Q: The target is a PH domain-containing protein from Gammaproteobacteria: MKLRWSDRSTDDLAEIYWYIARNNPQNAKQWVDKLRKRARDAAHSALIGRIVPELGQADIREVFVEHYRIVYRVEDDGISVLTVFEGHRVLKL

The starting binder is a nanobody, numbered sequentially along its chain: QVQLVESGGGLVQPGGSLRLSCAASGFTFSKHYMTWVRQAPGKGPEWIAVILRRGSAIRTDSTKGRFTISRDNAKNTLYLQMTSLKPEDTALYYCAKLDFDPGELFIDYRGPGTQVTVSS

Folding the sequences together gives this model.
Amino acid sequence: MKLRWSDRSTDDLAEIYWYIARNNPQNAKQWVDKLRKRARDAAHSALIGRIVPELGQADIREVFVEHYRIVYRVEDDGISVLTVFEGHRVLKL
Amino acid sequence: QVQLVESGGGLVQPGGSLRLSCAASGFTFSKHYMTWVRQAPGKGPEWIAVILRRGSAIRTDSTKGRFTISRDNAKNTLYLQMTSLKPEDTALYYCAKLDFDPGELFIDYRGPGTQVTVSS
Repeated sequence: MKLRWSDRSTDDLAEIYWYIARNNPQNAKQWVDKLRKRARDAAHSALIGRIVPELGQADIREVFVEHYRIVYRVEDDGISVLTVFEGHRVLKL
Repeated sequence: QVQLVESGGGLVQPGGSLRLSCAASGFTFSKHYMTWVRQAPGKGPEWIAVILRRGSAIRTDSTKGRFTISRDNAKNTLYLQMTSLKPEDTALYYCAKLDFDPGELFIDYRGPGTQVTVSS
């Protein structure tokens, strides 16, 4: 199954990396690796994520790593990650 | 061939300002994150800021907001606007092309740098 990252979601990962690296540089890579792994797991079983409650669309789902939301679109051959952000923030697609 | 060429460094008095430029070629500039790094004599490299493909910036606090990173994708040029310069800002400043995906954020190529010296 294919895993694709939108330009926005790649920018989101870079932003998370640098946010963590400012205070804890040794953990920044490990944290981003957790997010990427969670997304890869979702690509293998795309319906394991819940339907995003703000949208209610069956093909827009999310999985979590702690307080981070990984929002993706289900596609015929995998997923496309749309955004990654802290869950207390407002979802913007 | 990837090339990054910095300019705009030099000798400046404390409190002064400089604008560094980094001319890029040999890759699709607009599709890459870029960064400025400085290295003072006898010290390790220090990341100043990262700029995303569309111009949003992620800054360290080491310069306390005195430095602003920007890019002009149409001119394939990265900038660092430096203000309120202090002797501790004396360093070799270089720009770098970052790669993110596959797997991690790392410096893929760096320029030779431009020297900034802050002294009275």

A: All structures and outcomes here are computed, and none is confirmed by experiment.

Q: Do the binder changes Arg53Ile and Asp101Ala reduce its hold on the target?

A: No, the predicted hold is about the same, so the start remains the running best. In CDR2, Ile53 gives up arginine's salt bridges to target Asp7 and Asp11, but still rests against Asp7 and makes a backbone hydrogen bond to Asp11. Binder Lys31 and Arg54 gain contacts that may compensate. Position 101 contributes little contact either way.

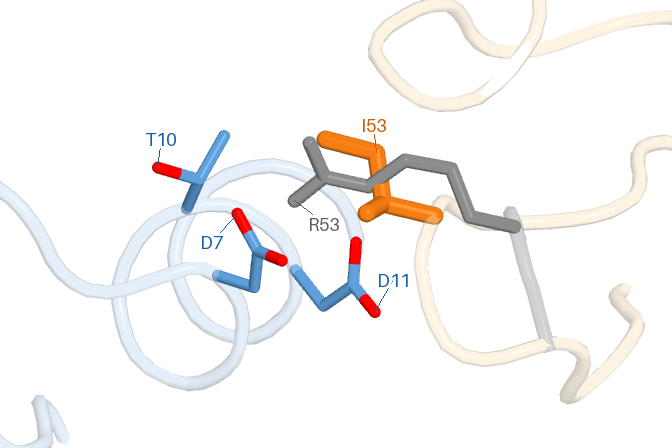
Arg53Ile is shown with the old side chain in gray, the new in orange, and target Asp7, Thr10 and Asp11 in blue. The close-ups each come from a single predicted structure, whose polar contacts are dashed; the text follows the consensus of the predictions, so the two can differ.

Q: With Asp101Gly and Gly103His, is binding tighter or looser than in the running best?

A: Neither; it is predicted to be similar, and the pair is dropped. In CDR3, Gly101 adds a backbone hydrogen bond to target Arg36. His103 lies against target Lys29 and hydrogen-bonds to Asp33, which glycine only grazed. These extra contacts bring no evident benefit.

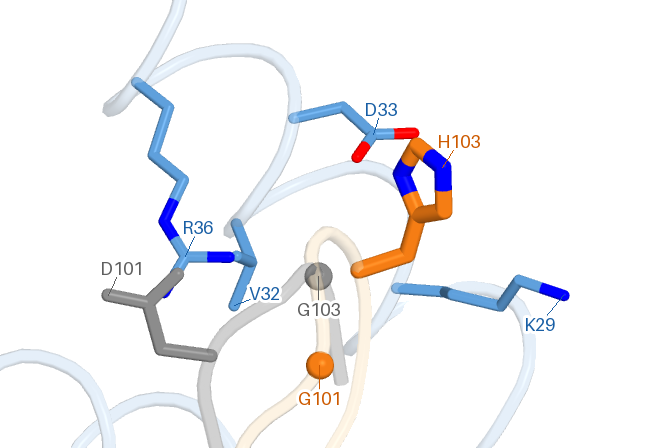
Gly103His and Asp101Gly appear by target Lys29, Val32, Asp33 and Arg36, with the old binder overlaid on the new pose.

Q: Would Arg54Leu with Phe100Leu help or hurt?

A: Neither, according to the prediction, so the running best stands. Binder position 54 loses a faint contact with target Asp11. Phe100 sits against target Thr10, Leu13 and Ala14, whereas the smaller Leu100 just brushes Thr10. The contacts don't explain why that loss is tolerated.

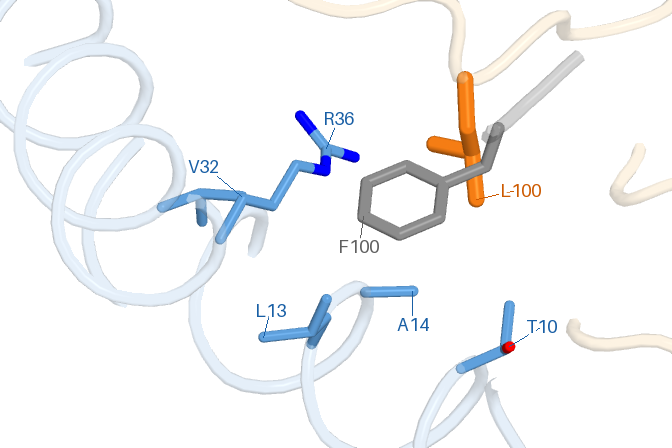
Phe100Leu is shown with target Thr10, Leu13, Ala14, Val32 and Arg36.

Q: Should I worry about Tyr33Trp with Arg59Lys?

A: Yes, binding is predicted to worsen, and both are discarded. Tyr33, in CDR1, hydrogen-bonds to target Thr10 and Asp11 and touches Ala14, while Arg59, in CDR2, hardly reaches target Arg22. Tryptophan may be too bulky for tyrosine's place, but the variant cannot be positioned reliably, so its contacts are unknown.

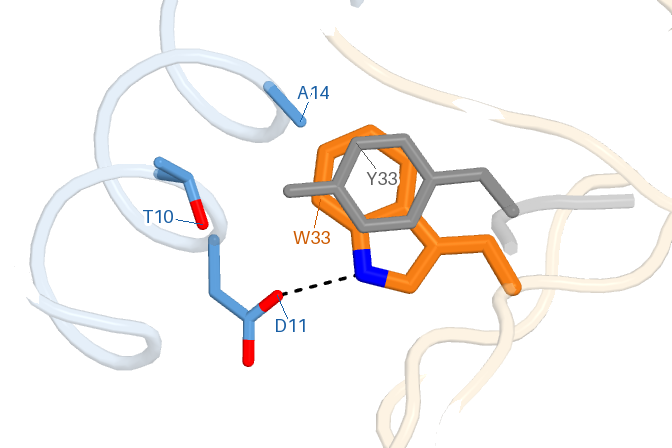
Tyr33Trp is shown beside target Thr10, Asp11 and Ala14.

Q: Is binding preserved with Arg53Ile and Ile58Leu?

A: Preserved and greatly improved in the prediction, making this the running best. In CDR2, Leu58 keeps isoleucine's contacts with target Glu15 and Trp18 and also reaches Tyr19. Ile53 again sheds the salt bridges, while binder Arg54 settles against target Asp7 and Arg8. Since Arg53Ile brought no gain alongside Asp101Ala, leucine's fit against the aromatic residues may matter, though this step doesn't isolate it.

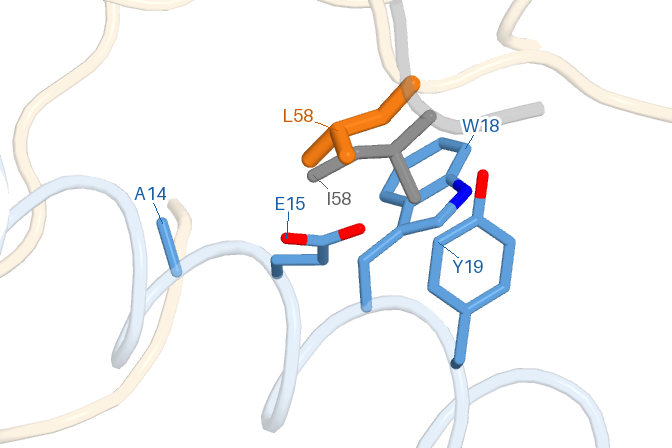
Ile58Leu is shown with target Ala14, Glu15, Trp18 and Tyr19.

Q: Do Arg54Leu and Ser56Arg weaken the hold?

A: No, the modelled hold becomes firmer, and both CDR2 changes carry forward. Leu54 still lies against target Asp7 and Arg8, without putting a positive charge beside Arg8. Where Ser56 had no stable contact, Arg56 forms salt bridges to target Asp12 and Glu15, although it too is near Arg8. The charge is plausibly better placed where it has acidic partners.

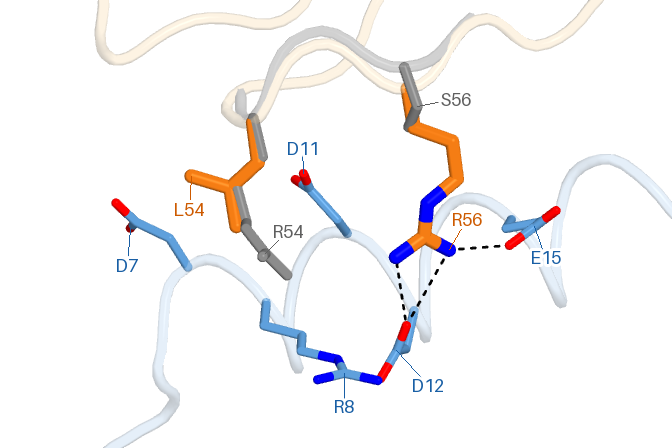
Arg54Leu and Ser56Arg are shown with target Asp7, Arg8, Asp11, Asp12 and Glu15.

Q: Do Ile53Arg and Gly103Val make binding tighter or looser?

A: Looser, the prediction says, so neither stays. Arg53 recovers salt bridges to target Asp7 and Asp11 but loses isoleucine's packing. Val103 presses on target Lys29, Val32 and Asp33, which glycine only skimmed. The salt bridges may not repay the cost of stripping water from the charges, or valine may constrain the loop.

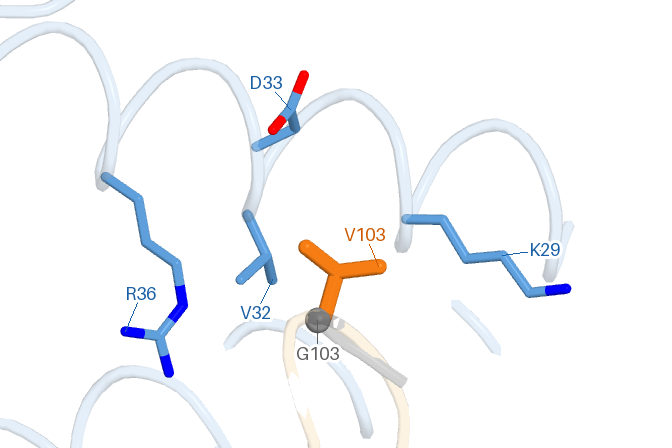
Gly103Val is shown near target Lys29, Val32, Asp33 and Arg36.

Q: Would Leu52Met with Phe100Asn help or hurt the interaction?

A: Hurt, by a large predicted margin, and the pair is rejected. In CDR2, Met52 keeps leucine's contact with target Asp11 but loses Ala14. In the running best, Phe100 covers target Leu13, Ala14, Tyr17 and Val32; Asn100 finds no lasting contact. A small polar amide probably suits that hydrophobic patch poorly, though either change could contribute.

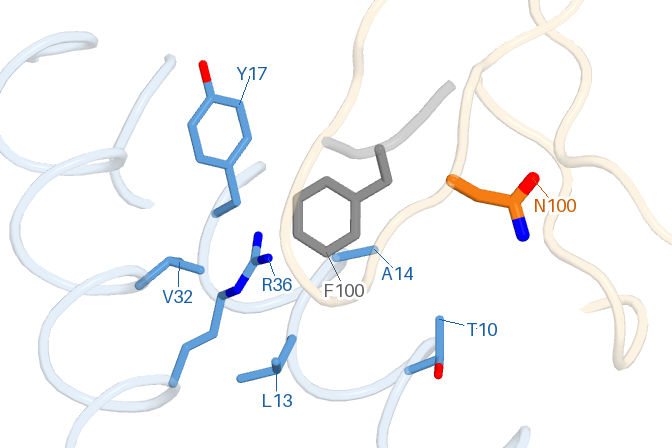
Phe100Asn is shown with target residues including Leu13, Ala14, Tyr17 and Val32.

Q: Should I worry about Tyr33Leu with Phe100Leu?

A: No, they are expected to enhance binding, and both join the running best. Leu33 loses tyrosine's hydrogen bonds but still touches target Ala14. Leu100 keeps target Leu13 and Ala14, gives up Tyr17 and Val32, and adds a backbone hydrogen bond to Arg36. Binder Ile53 gains packing against target Thr10 and Asp11, and binder Asp101 pairs with Arg36, though Arg56 loses its bridge to target Asp12. Smaller side chains may let the loops settle more snugly.

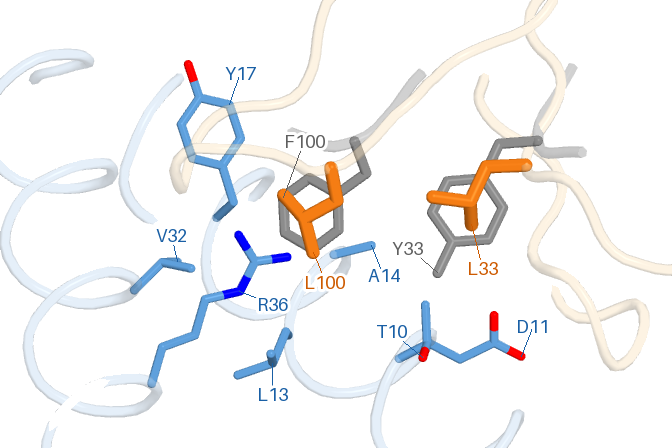
Phe100Leu and Tyr33Leu are shown with target residues including Thr10, Asp11, Leu13, Ala14 and Arg36.

Q: Is binding preserved with Pro102Gly and Glu104Ile?

A: Yes, predicted binding is essentially preserved, and the running best is unchanged. In CDR3, Pro102's backbone hydrogen bond to target Lys29 disappears, while binder Gly103 gains one to target Asp33. Ile104 meets target Tyr17 and Lys29 as glutamate did, suggesting that the charge is dispensable.

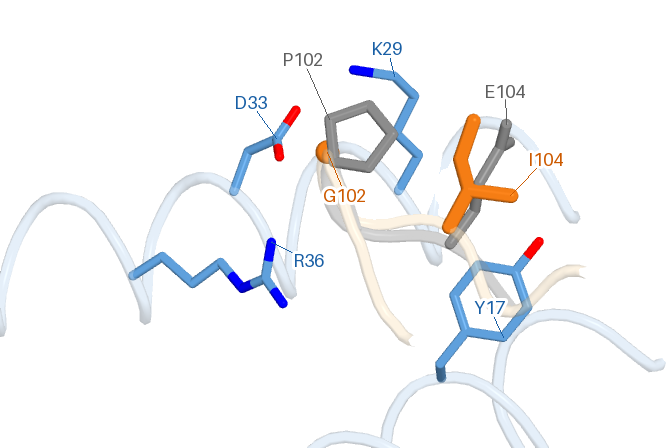
Glu104Ile and Pro102Gly are shown with target Tyr17, Lys29, Asp33 and Arg36.

Q: Do Leu54Ala and Gly103Thr reduce the hold?

A: Yes, the computed hold falls sharply, so both are dropped. Ala54 keeps the backbone hydrogen bond to target Asp11 but loses leucine's contacts with Asp7 and Arg8. Thr103 leans on target Lys29 and Asp33, which glycine only brushed, and binder Leu33 and Pro102 lose contacts. Lost packing, a displaced CDR3, or both could be responsible.

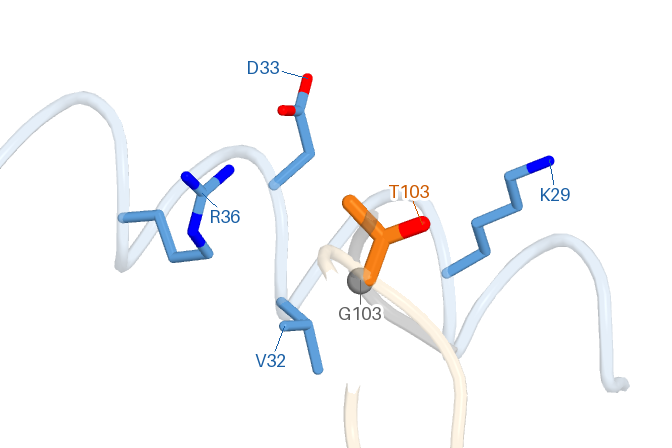
Gly103Thr is shown near target Lys29, Val32, Asp33 and Arg36.

Q: With His32Ser and Glu104Ile, is binding tighter or looser?

A: Neither; the variant is predicted to bind about as well and isn't adopted. Position 32, in CDR1, has no consistent target contact with either side chain. Ile104 again takes over glutamate's contacts with target Tyr17 and Lys29.

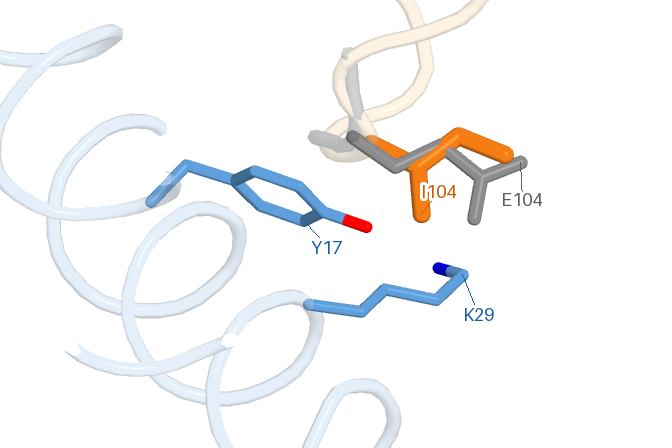
Glu104Ile is shown beside target Tyr17 and Lys29.

Q: Would His32Ser with Asp101Ala help or hurt?

A: Neither, really, in the prediction, so the running best stays. Ser32, like histidine, makes no lasting contact. Ala101 gives up the salt bridge to target Arg36, and binder Pro102 loses its hydrogen bond to target Lys29, so those links appear to count for little.

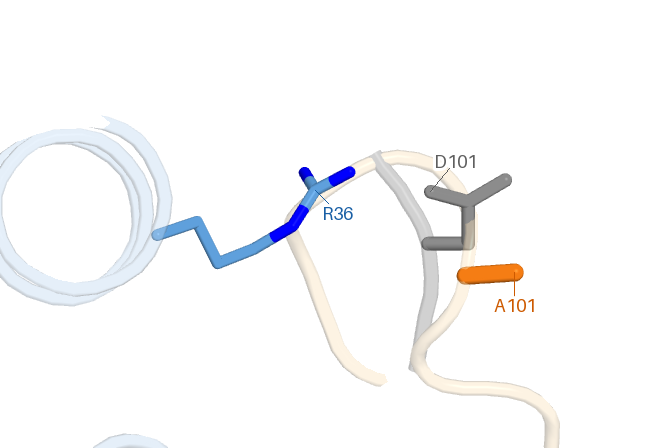
Asp101Ala is shown with target Arg36.

Q: Should I worry about Leu33Ala with Pro102Gly?

A: No, they seem to leave predicted binding alone, and neither is kept. Ala33 no longer reaches target Ala14, while Gly102 retains the backbone hydrogen bond to target Lys29. Binder Leu100 and Asp101 lose contacts, but binder Leu105 moves onto Ala14 and Gly103 bonds to target Asp33, perhaps making up the difference.

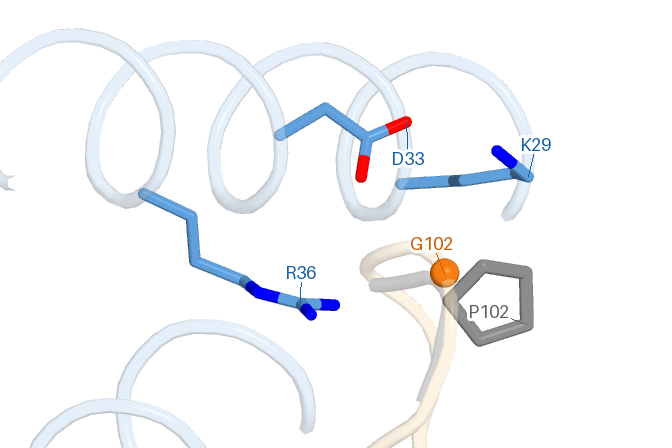
Pro102Gly is shown with target Lys29, Asp33 and Arg36.

Q: Is binding preserved with Val50Ser and Ile53Arg?

A: No, predicted binding is greatly reduced, and both are rejected. Ser50, in CDR2, still touches target Trp18, but offers the ring a hydroxyl in place of valine's nonpolar surface. Arg53 keeps isoleucine's contacts and adds a salt bridge to target Asp7 and a hydrogen bond to Thr10. The contacts alone don't explain so large a drop; burying polar groups may be costly at either site.

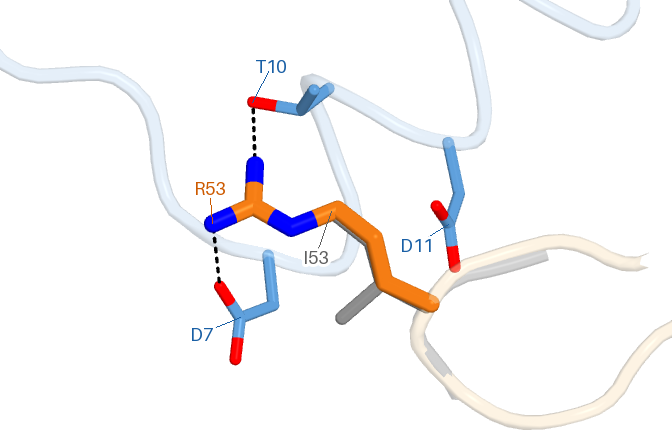
Ile53Arg is shown with target Asp7, Thr10 and Asp11.

Q: Do Val50Asp and Arg56Ser weaken the hold?

A: Yes, the predicted hold is reduced, so neither carries forward. Asp50 loses valine's contact with target Trp18, and the binder's framework Trp47 also comes away from it. Ser56 forfeits the salt bridge to target Glu15. A charge probably fits poorly beside Trp18, but the two effects can't be separated.

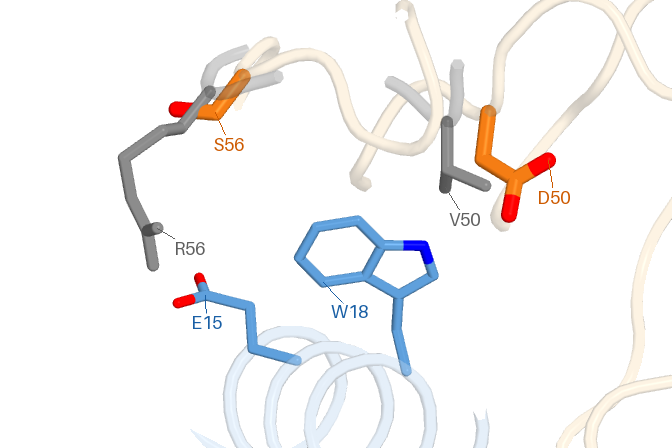
Val50Asp and Arg56Ser are shown with target Glu15 and Trp18.

Q: Which design is best overall?

A: The one carrying Tyr33Leu, Arg53Ile, Arg54Leu, Ser56Arg, Ile58Leu and Phe100Leu. It is predicted to bind far better than the start, with a confidently modelled interface: QVQLVESGGGLVQPGGSLRLSCAASGFTFSKHLMTWVRQAPGKGPEWIAVILILGRALRTDSTKGRFTISRDNAKNTLYLQMTSLKPEDTALYYCAKLDLDPGELFIDYRGPGTQVTVSS

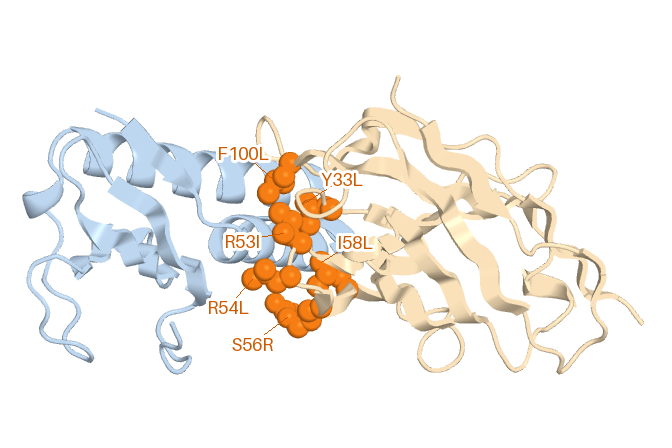
The whole final complex shows the target in pale blue, the binder in pale orange, and side chains that differ from the start as orange spheres.

Q: What does this target want from a binder?

A: The predictions favor nonpolar side chains along its helical face, even beside charged residues, though paired changes leave individual credit uncertain. Binder Trp47, Val50 and Leu58 gather around target Trp18, with Leu58 extending to Tyr19. Binder Leu52, Ile53 and Leu54 cover the target from Asp7 to Asp11. Leucine or phenylalanine at binder position 100 suits target Leu13 and Ala14, and binder Arg56 supplies a positive charge for target Glu15.

The predictions tolerate the substitutions tried at binder positions 32, 101, 102 and 104, and smaller side chains at 33. They disfavor designs with polar residues at 50 or 100, arginine restored at 53, methionine at 52, alanine at 54 or tryptophan at 33. At 103, histidine is tolerated, but designs with beta-branched valine or threonine fare worse. Extra salt bridges or hydrogen bonds alone don't reliably improve predicted binding.